A loop tyrosine, flanked by a valine and an arginine, is the landmark of this site on a peptidoglycan-binding protein from Pseudomonadota. Nearby lie the end of a helix and a second loop with adjacent prolines.

Target sequence: MSTVSGTTWVQQFPTSTSVADLSADFSAAVSRFIAALRDAGAQVSIAATLRPPERAYLMHYAWRIAQEQLDPATVPAMDGVDIDWTHRNAQGQTQLQQARQAAAQMVTGYGIVYRPALTSRHTEGRAIDMNITQYLNKSVATAAGQAQTLTTAAQLHALGAGYGVHKLASDPPHWSDDGH

Starting design, a 93-residue minibinder: DEFLEKQKMKMLIKKAYYALAGPPENEGEPLTEEEKEKKFKKYMKELYEKYGKENKEVEKAIKLLLKNYKNLELEEIYDILQEMIKLYFKKRQ

In silico complex, binder last:
Amino acid sequence: MSTVSGTTWVQQFPTSTSVADLSADFSAAVSRFIAALRDAGAQVSIAATLRPPERAYLMHYAWRIAQEQLDPATVPAMDGVDIDWTHRNAQGQTQLQQARQAAAQMVTGYGIVYRPALTSRHTEGRAIDMNITQYLNKSVATAAGQAQTLTTAAQLHALGAGYGVHKLASDPPHWSDDGH
Amino acid sequence: DEFLEKQKMKMLIKKAYYALAGPPENEGEPLTEEEKEKKFKKYMKELYEKYGKENKEVEKAIKLLLKNYKNLELEEIYDILQEMIKLYFKKRQ
């Protein structure tokens, strides 16, 4: 049984906010980095960790149908995602206007403004989106156990790198095990 | 519904941010600084029209960014933009 595309899919396969869902090595690195920040009195708000591949699939093809005019009938199937992208009528004909509207509603529901990747550091459990605030003028433990007072964002980024948690400066809150 | 309106505001905020920062995929032609500023101001105007007219705290944040963005780091600009969501949907719960 397939379900037509549309906003009912947006809540399926939610992106995790748990550090425990990251890869084992990155989870340990992030946990240490966050603990050091919080012990110093900084605030850390986690927005995203693991993105299920099913969610990435839904986001990617919703974008391509809505924004790039991909033919809904050509979308490859994915195991475990019983979606009907075509909105076929009783005669088996793709209802293109309905399909594009449903895909556009999914794009809005996901909040997407650029083509989502099918695979990424997030689908691999190698990235965390988090917002770190109230870290200025705080003395934070480095990975080596020494205290460092943070007075710039660059120092925060370098501190994270010492823990193996690398900032992607062009993508707000994104940190990963390799900086991408 | 409130979820969808929140997502629409998040999308507009992302567009404003990426107008200055450039797209995350390193795709497309590089923009001049004037072209980036023009896109940024366009999206800030949309934020004002859709959200700032209805909420004085959001309006204040928009005016603060327009006045000061050249002297702010990208992370600071992002933080101010993200705060607008909290300000707009505060007390709506």

Structures and outcomes are computed, not measured, with each change's effect inferred from the modelled interface. At the start, binder helix 1 runs along target T108 to Y114, the following loop meets target Y114, and helix 4 reaches target H157, K167, P172 and P173. Each mutant is made from, and compared with, the best design so far: the incumbent.

## Mutant 1

K14E+P24I+E25F is predicted to reduce affinity sharply. In helix 1, E14 still touches target V113 but cannot donate lysine's hydrogen bond to the G111 backbone. In the binder loop, I24 loses proline's contact with target Y114, while F25 gains one with target R115. Either loss could matter.

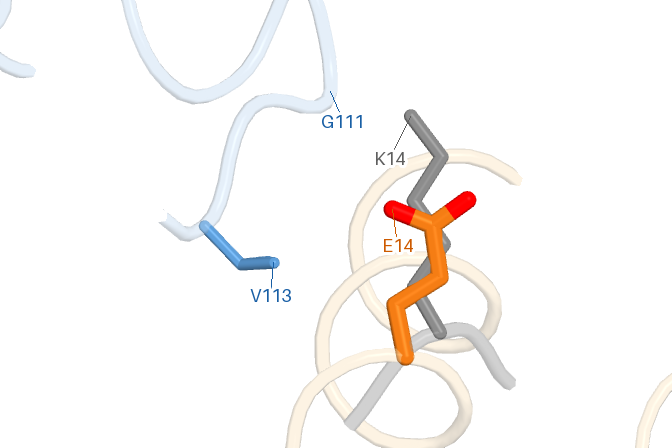
K14E beside target G111 and V113, with the old side chain gray, the new one orange and target residues blue. Dashes in these pictures mark polar contacts in a single prediction; the text counts only contacts that most of the models share.

## Mutant 2

The predicted consequence of M11R+K14R is weakened binding. In helix 1, R14 keeps lysine's contacts. R11 gives up target T108 and hydrogen bonds to the I112 backbone, and binder F3 picks up target Q11. Methionine may suit this uncharged stretch better, although its replacement is not tested alone.

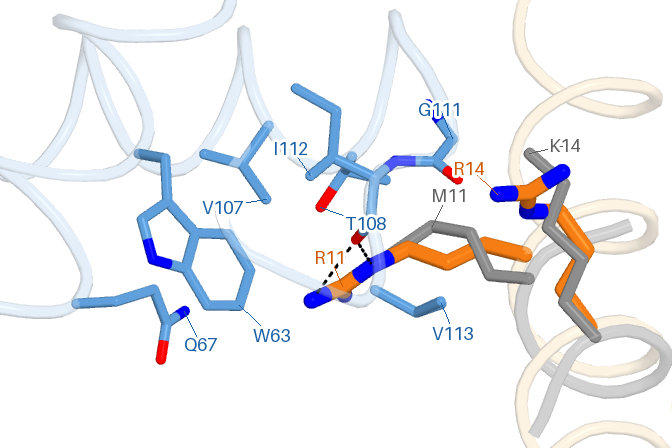
M11R+K14R, with target residues including T108, G111, I112 and V113.

## Mutant 3

L4F is judged better than the incumbent in predicted binding. Near the start of helix 1, leucine only grazes target T108 and G109, whereas phenylalanine rests against both and reaches target T7. The broad ring probably covers surface left open by glycine's lack of a side chain. L4F is carried forward.

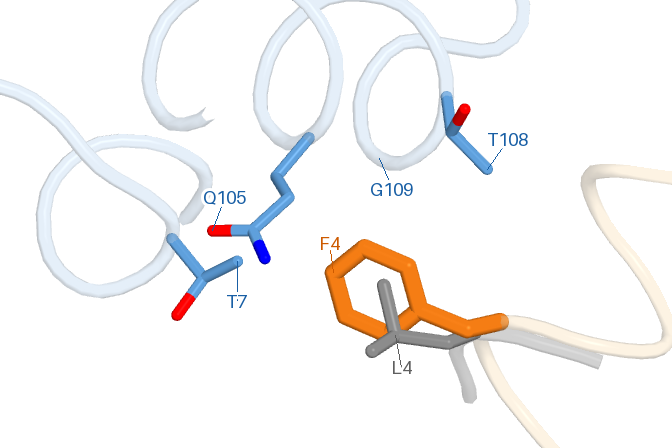
L4F with target T7, Q105, T108 and G109.

## Mutant 4

F4N is predicted to reduce affinity. The small, polar asparagine merely brushes target T108, and neighbouring binder F3 loses target V10 and G109. This suggests that the ring at position 4 also helps seat the start of the helix.

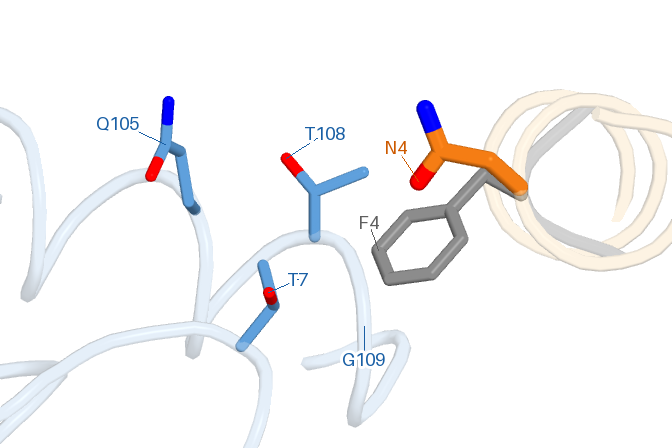
F4N with target T7, Q105, T108 and G109.

## Mutant 5

For E27Q+D79N, the computed result is strengthened binding. Binder loop residue E27 has no lasting contact, but Q27 lies against target Y114 and R115 and hydrogen bonds to the R115 backbone. Its amide can donate a bond where a carboxylate cannot. Position 79, in helix 4, makes no steady contact either way, so Q27 is the likelier contributor, though it is not isolated. Both changes are kept.

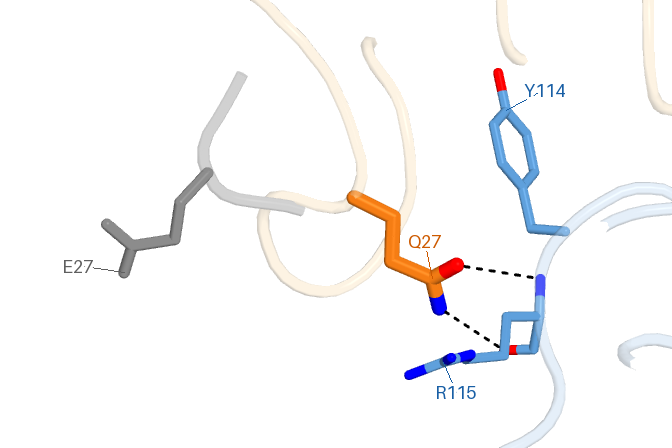
E27Q with target Y114 and R115, the old binder laid onto the new pose.

## Mutant 6

F4Y+Q7N+P23D rates far worse in predicted binding. Binder Y4 keeps the ring's contacts, N7 bonds to the backbones of target T108 and G109, and M11 gains target V107. Binder D23 still meets target Y114, but Q27 no longer does, and F3 leaves target V10. These indirect losses may explain the drop.

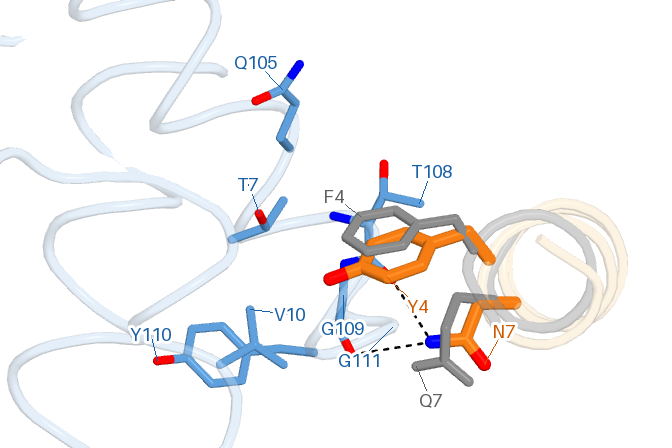
F4Y+Q7N, with target residues including T7, V10, T108 and G109.

## Mutant 7

K8A+K14T+E75Y is expected to lower affinity. In helix 1, the shorter A8 scarcely reaches target T108, T14 loses the bond to target G111, and F4 also slips off T108. In helix 4, Y75 turns glancing contacts with target A153 and P172 into packing, apparently without making up the difference.

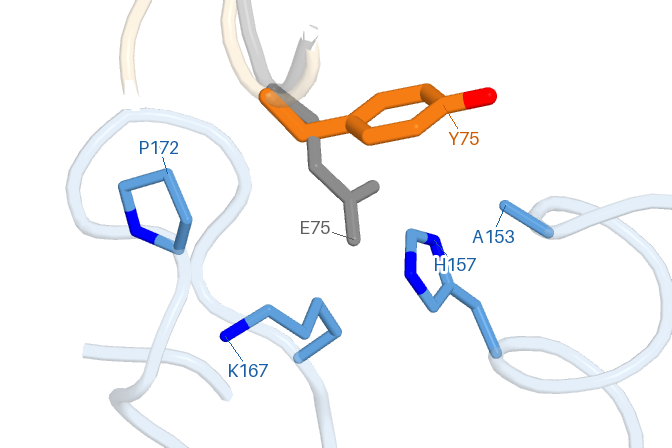
E75Y with target A153, H157, K167 and P172.

## Mutant 8

The modelled effect of F4H+K15R+P23V is weaker binding. Binder H4, smaller and more polar than phenylalanine, only skims target T7, while R15 retains target V113. Binder positions 23, 24 and 27 all lose their packing against target Y114. New contacts from binder Y18 and A21 seem not to offset the losses in both regions.

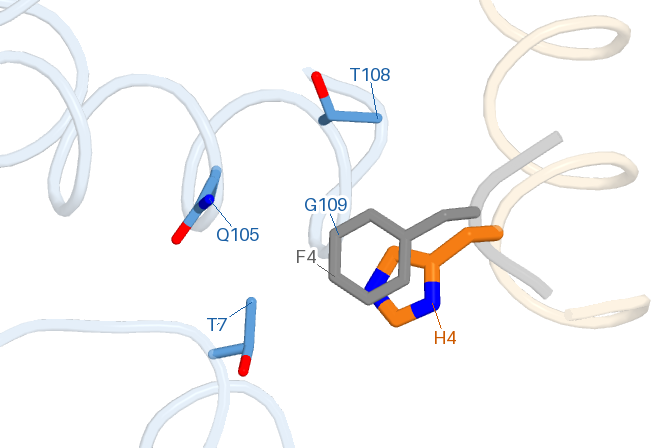
F4H with target T7, Q105, T108 and G109.

## Mutant 9

F3Q+E75Y comes out far worse in predicted binding. Binder Q3 loses the phenyl ring's hold on target V10 and G109, and F4 loses target T7. Binder Y75 packs only against target A153. The adjacent phenylalanines appear to support each other, although E75Y may share the blame.

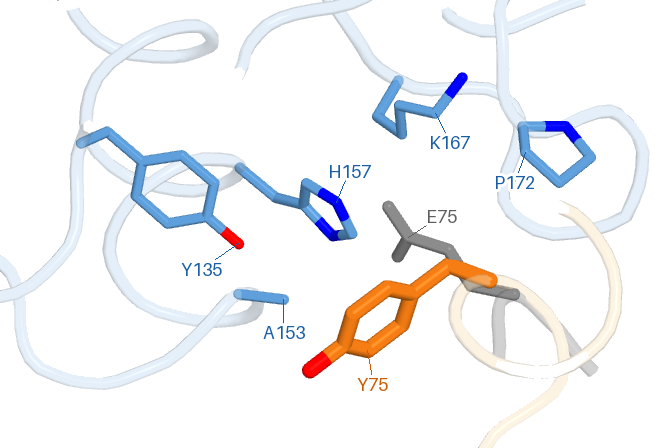
E75Y with target Y135, A153, H157, K167 and P172.

## Mutant 10

F3M+P23I+Q27E is predicted to cut affinity greatly. Though hydrophobic, binder M3 does not hold target V10 and G109, and F4 again leaves target T7. In the loop, I23 gains a backbone hydrogen bond to target Y114 and touches target S170, but P24 loses Y114 and E27 loses all of glutamine's contacts. Both regions plausibly contribute.

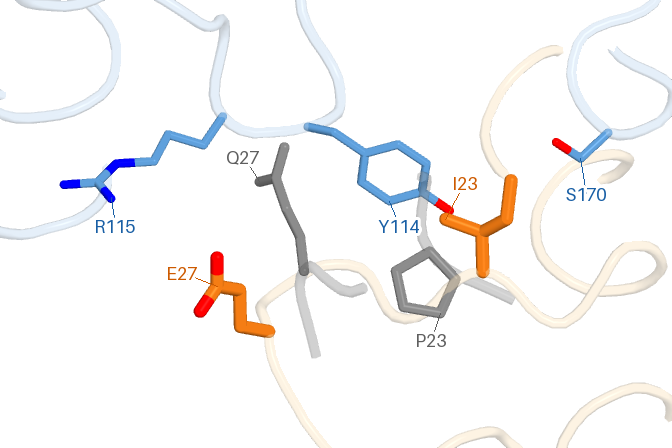
P23I+Q27E with target Y114, R115 and S170.

## Mutant 11

The predicted consequence of I13V+Y17I+P23G is stronger binding. In helix 1, position 13 stays off the interface, and I17 keeps target P172 while giving up tyrosine's packing and hydrogen bond at target S170. Loop residue G23 only grazes target Y114 and S170.

The gains lie elsewhere: binder Y18 meets target V113, A21 meets target S170, and E25 hydrogen bonds to target H180. Smaller side chains and a more flexible loop may let the neighbours settle, but no single change can be credited. All three are carried forward.

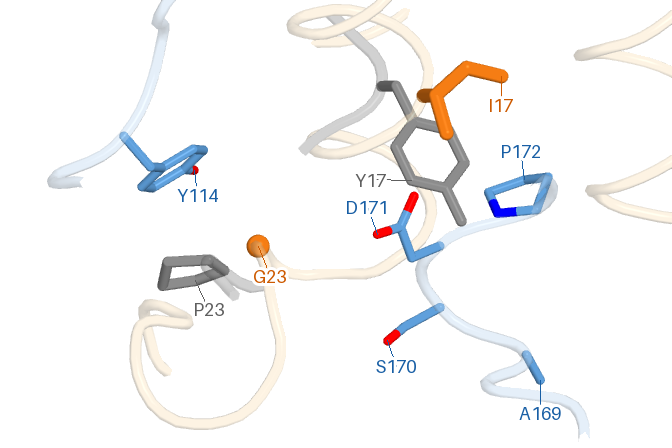
Y17I+P23G with target Y114 and A169 to P172.

## Mutant 12

F3H+F4Q is judged worse in computed binding. Binder H3 trades packing for a hydrogen bond to the target G109 backbone, Q4 makes only fleeting contacts, and Q7 adds a bond to the target Y110 backbone. Polar bonds seem a poor substitute for covering this patch with phenyl rings.

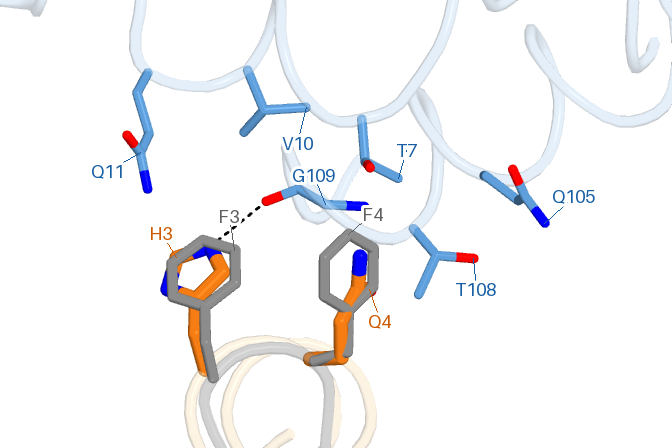
F3H+F4Q, with target residues including T7, V10, T108 and G109.

## Mutant 13

F4Y+K14S+N79S is predicted to leave affinity about the same. Binder Y4 packs as phenylalanine does. S14 keeps target V113 but loses the G111 bond, while in helix 4, S79 bonds to target N131 and E75 to target Y135. Lysine's bond may therefore be dispensable, or offset by these gains. The incumbent stays.

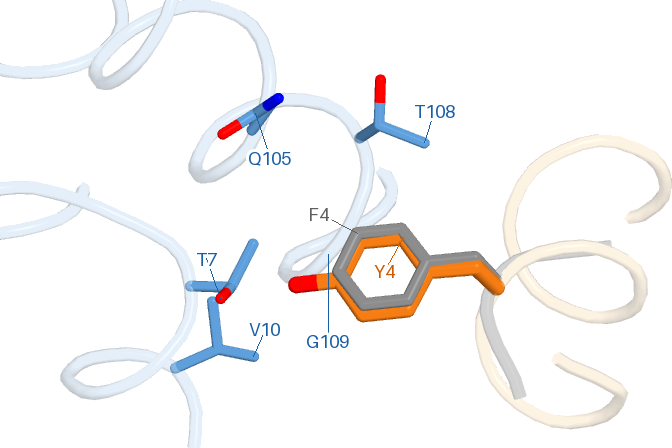
F4Y with target T7, V10, Q105, T108 and G109.

## Mutant 14

For Y78F, the modelled result is preserved binding. Either ring on helix 4 lies against target P172 and P173, suggesting that the aromatic face makes the contact and the hydroxyl adds little. The incumbent retains Y78.

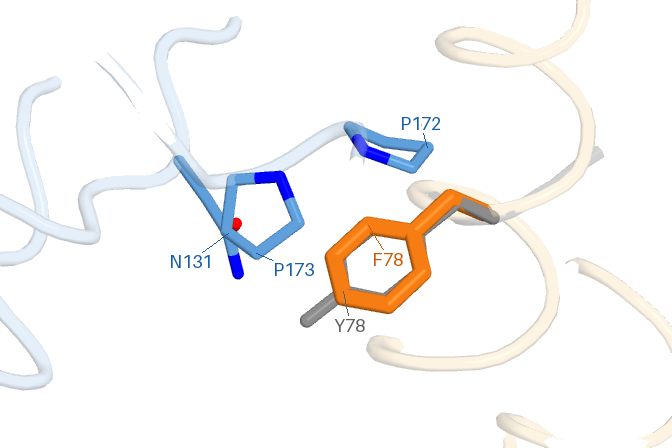
Y78F with target N131, P172 and P173.

## Mutant 15

F4K+K15F+P24I rates far worse in predicted binding. It replaces binder residues that rest on the target's T7/T108/G109 patch, V113 and Y114, respectively. The mutant cannot be placed reliably on the target, so there are no new contacts to explain the result.

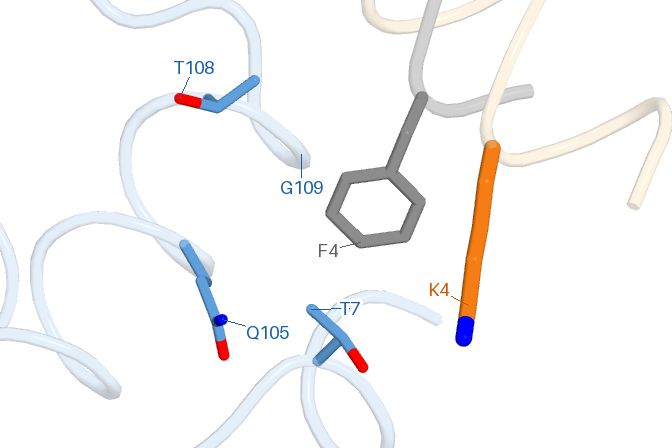
F4K with target T7, Q105, T108 and G109.

## Mutant 16

Q7L+Q27E+I77L is expected to reduce affinity steeply. Binder L7 touches target G109 and G111 but cannot form glutamine's hydrogen bond. Nearby, F3 loses its contacts and F4 loses target T7. Binder E27 lets go of target Y114 and R115, while position 77 in helix 4 stays off the interface. Losing either amide could be costly.

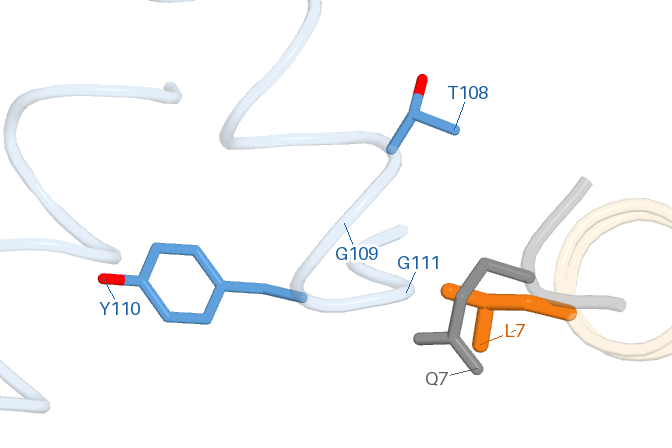
Q7L with target T108, G109, Y110 and G111.

## Mutant 17

The computed effect of Y18R+L74I is weakened binding. In helix 1, R18 keeps target Y114 but loses V113. In helix 4, I74 loses target S170 and hardly reaches P172. Binder E25 shifts from target H180 to Y114, and Q27 loses its bond to target R115. A salt bridge from binder E75 to target K167 apparently does not compensate.

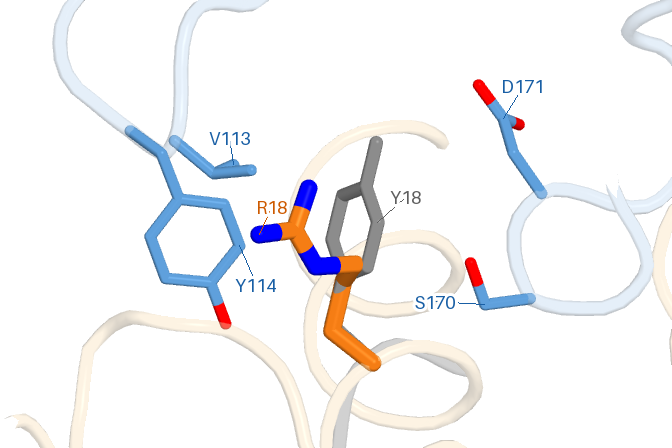
Y18R with target V113, Y114, S170 and D171.

## The final design

The overall best is mutant 11, which carries L4F+I13V+Y17I+P23G+E27Q+D79N relative to the start. It is predicted to bind far better than the starting design, with a confidently modelled interface.

Final sequence: DEFFEKQKMKMLVKKAIYALAGGPENQGEPLTEEEKEKKFKKYMKELYEKYGKENKEVEKAIKLLLKNYKNLELEEIYNILQEMIKLYFKKRQ

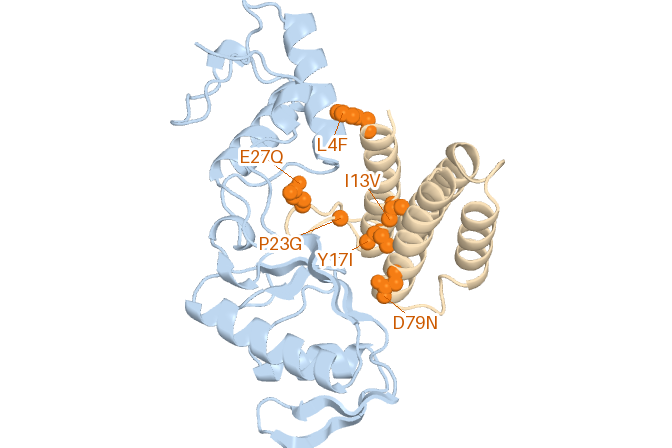
The final complex, with the target pale blue, the binder pale orange and side chains that differ from the start as orange spheres.

## What the target wants

The predictions favor phenylalanines at binder positions 3 and 4, covering target T7, V10, T108 and G109. Position 4 has the clearest evidence, and tyrosine appears tolerated there. They also favor glutamines at binder positions 7 and 27, which bond to the backbone of target G109 and R115, although that evidence comes from combined changes.

In the favored design, binder M11, Y18 and P24 supply nonpolar surface around target V113 and Y114, while binder I17, L74 and an aromatic ring at 78 cover the target's P172/P173 loop. Glycine at binder position 23 and serine at 14 are each tolerated in combination with other changes.

The predictions argue against strongly polar replacements at binder positions 3 and 4 and, less directly, against glutamate at 27 and arginine at 11 or 18. Extra hydrogen bonds or salt bridges generally do not repay the loss of aromatic packing along helix 1.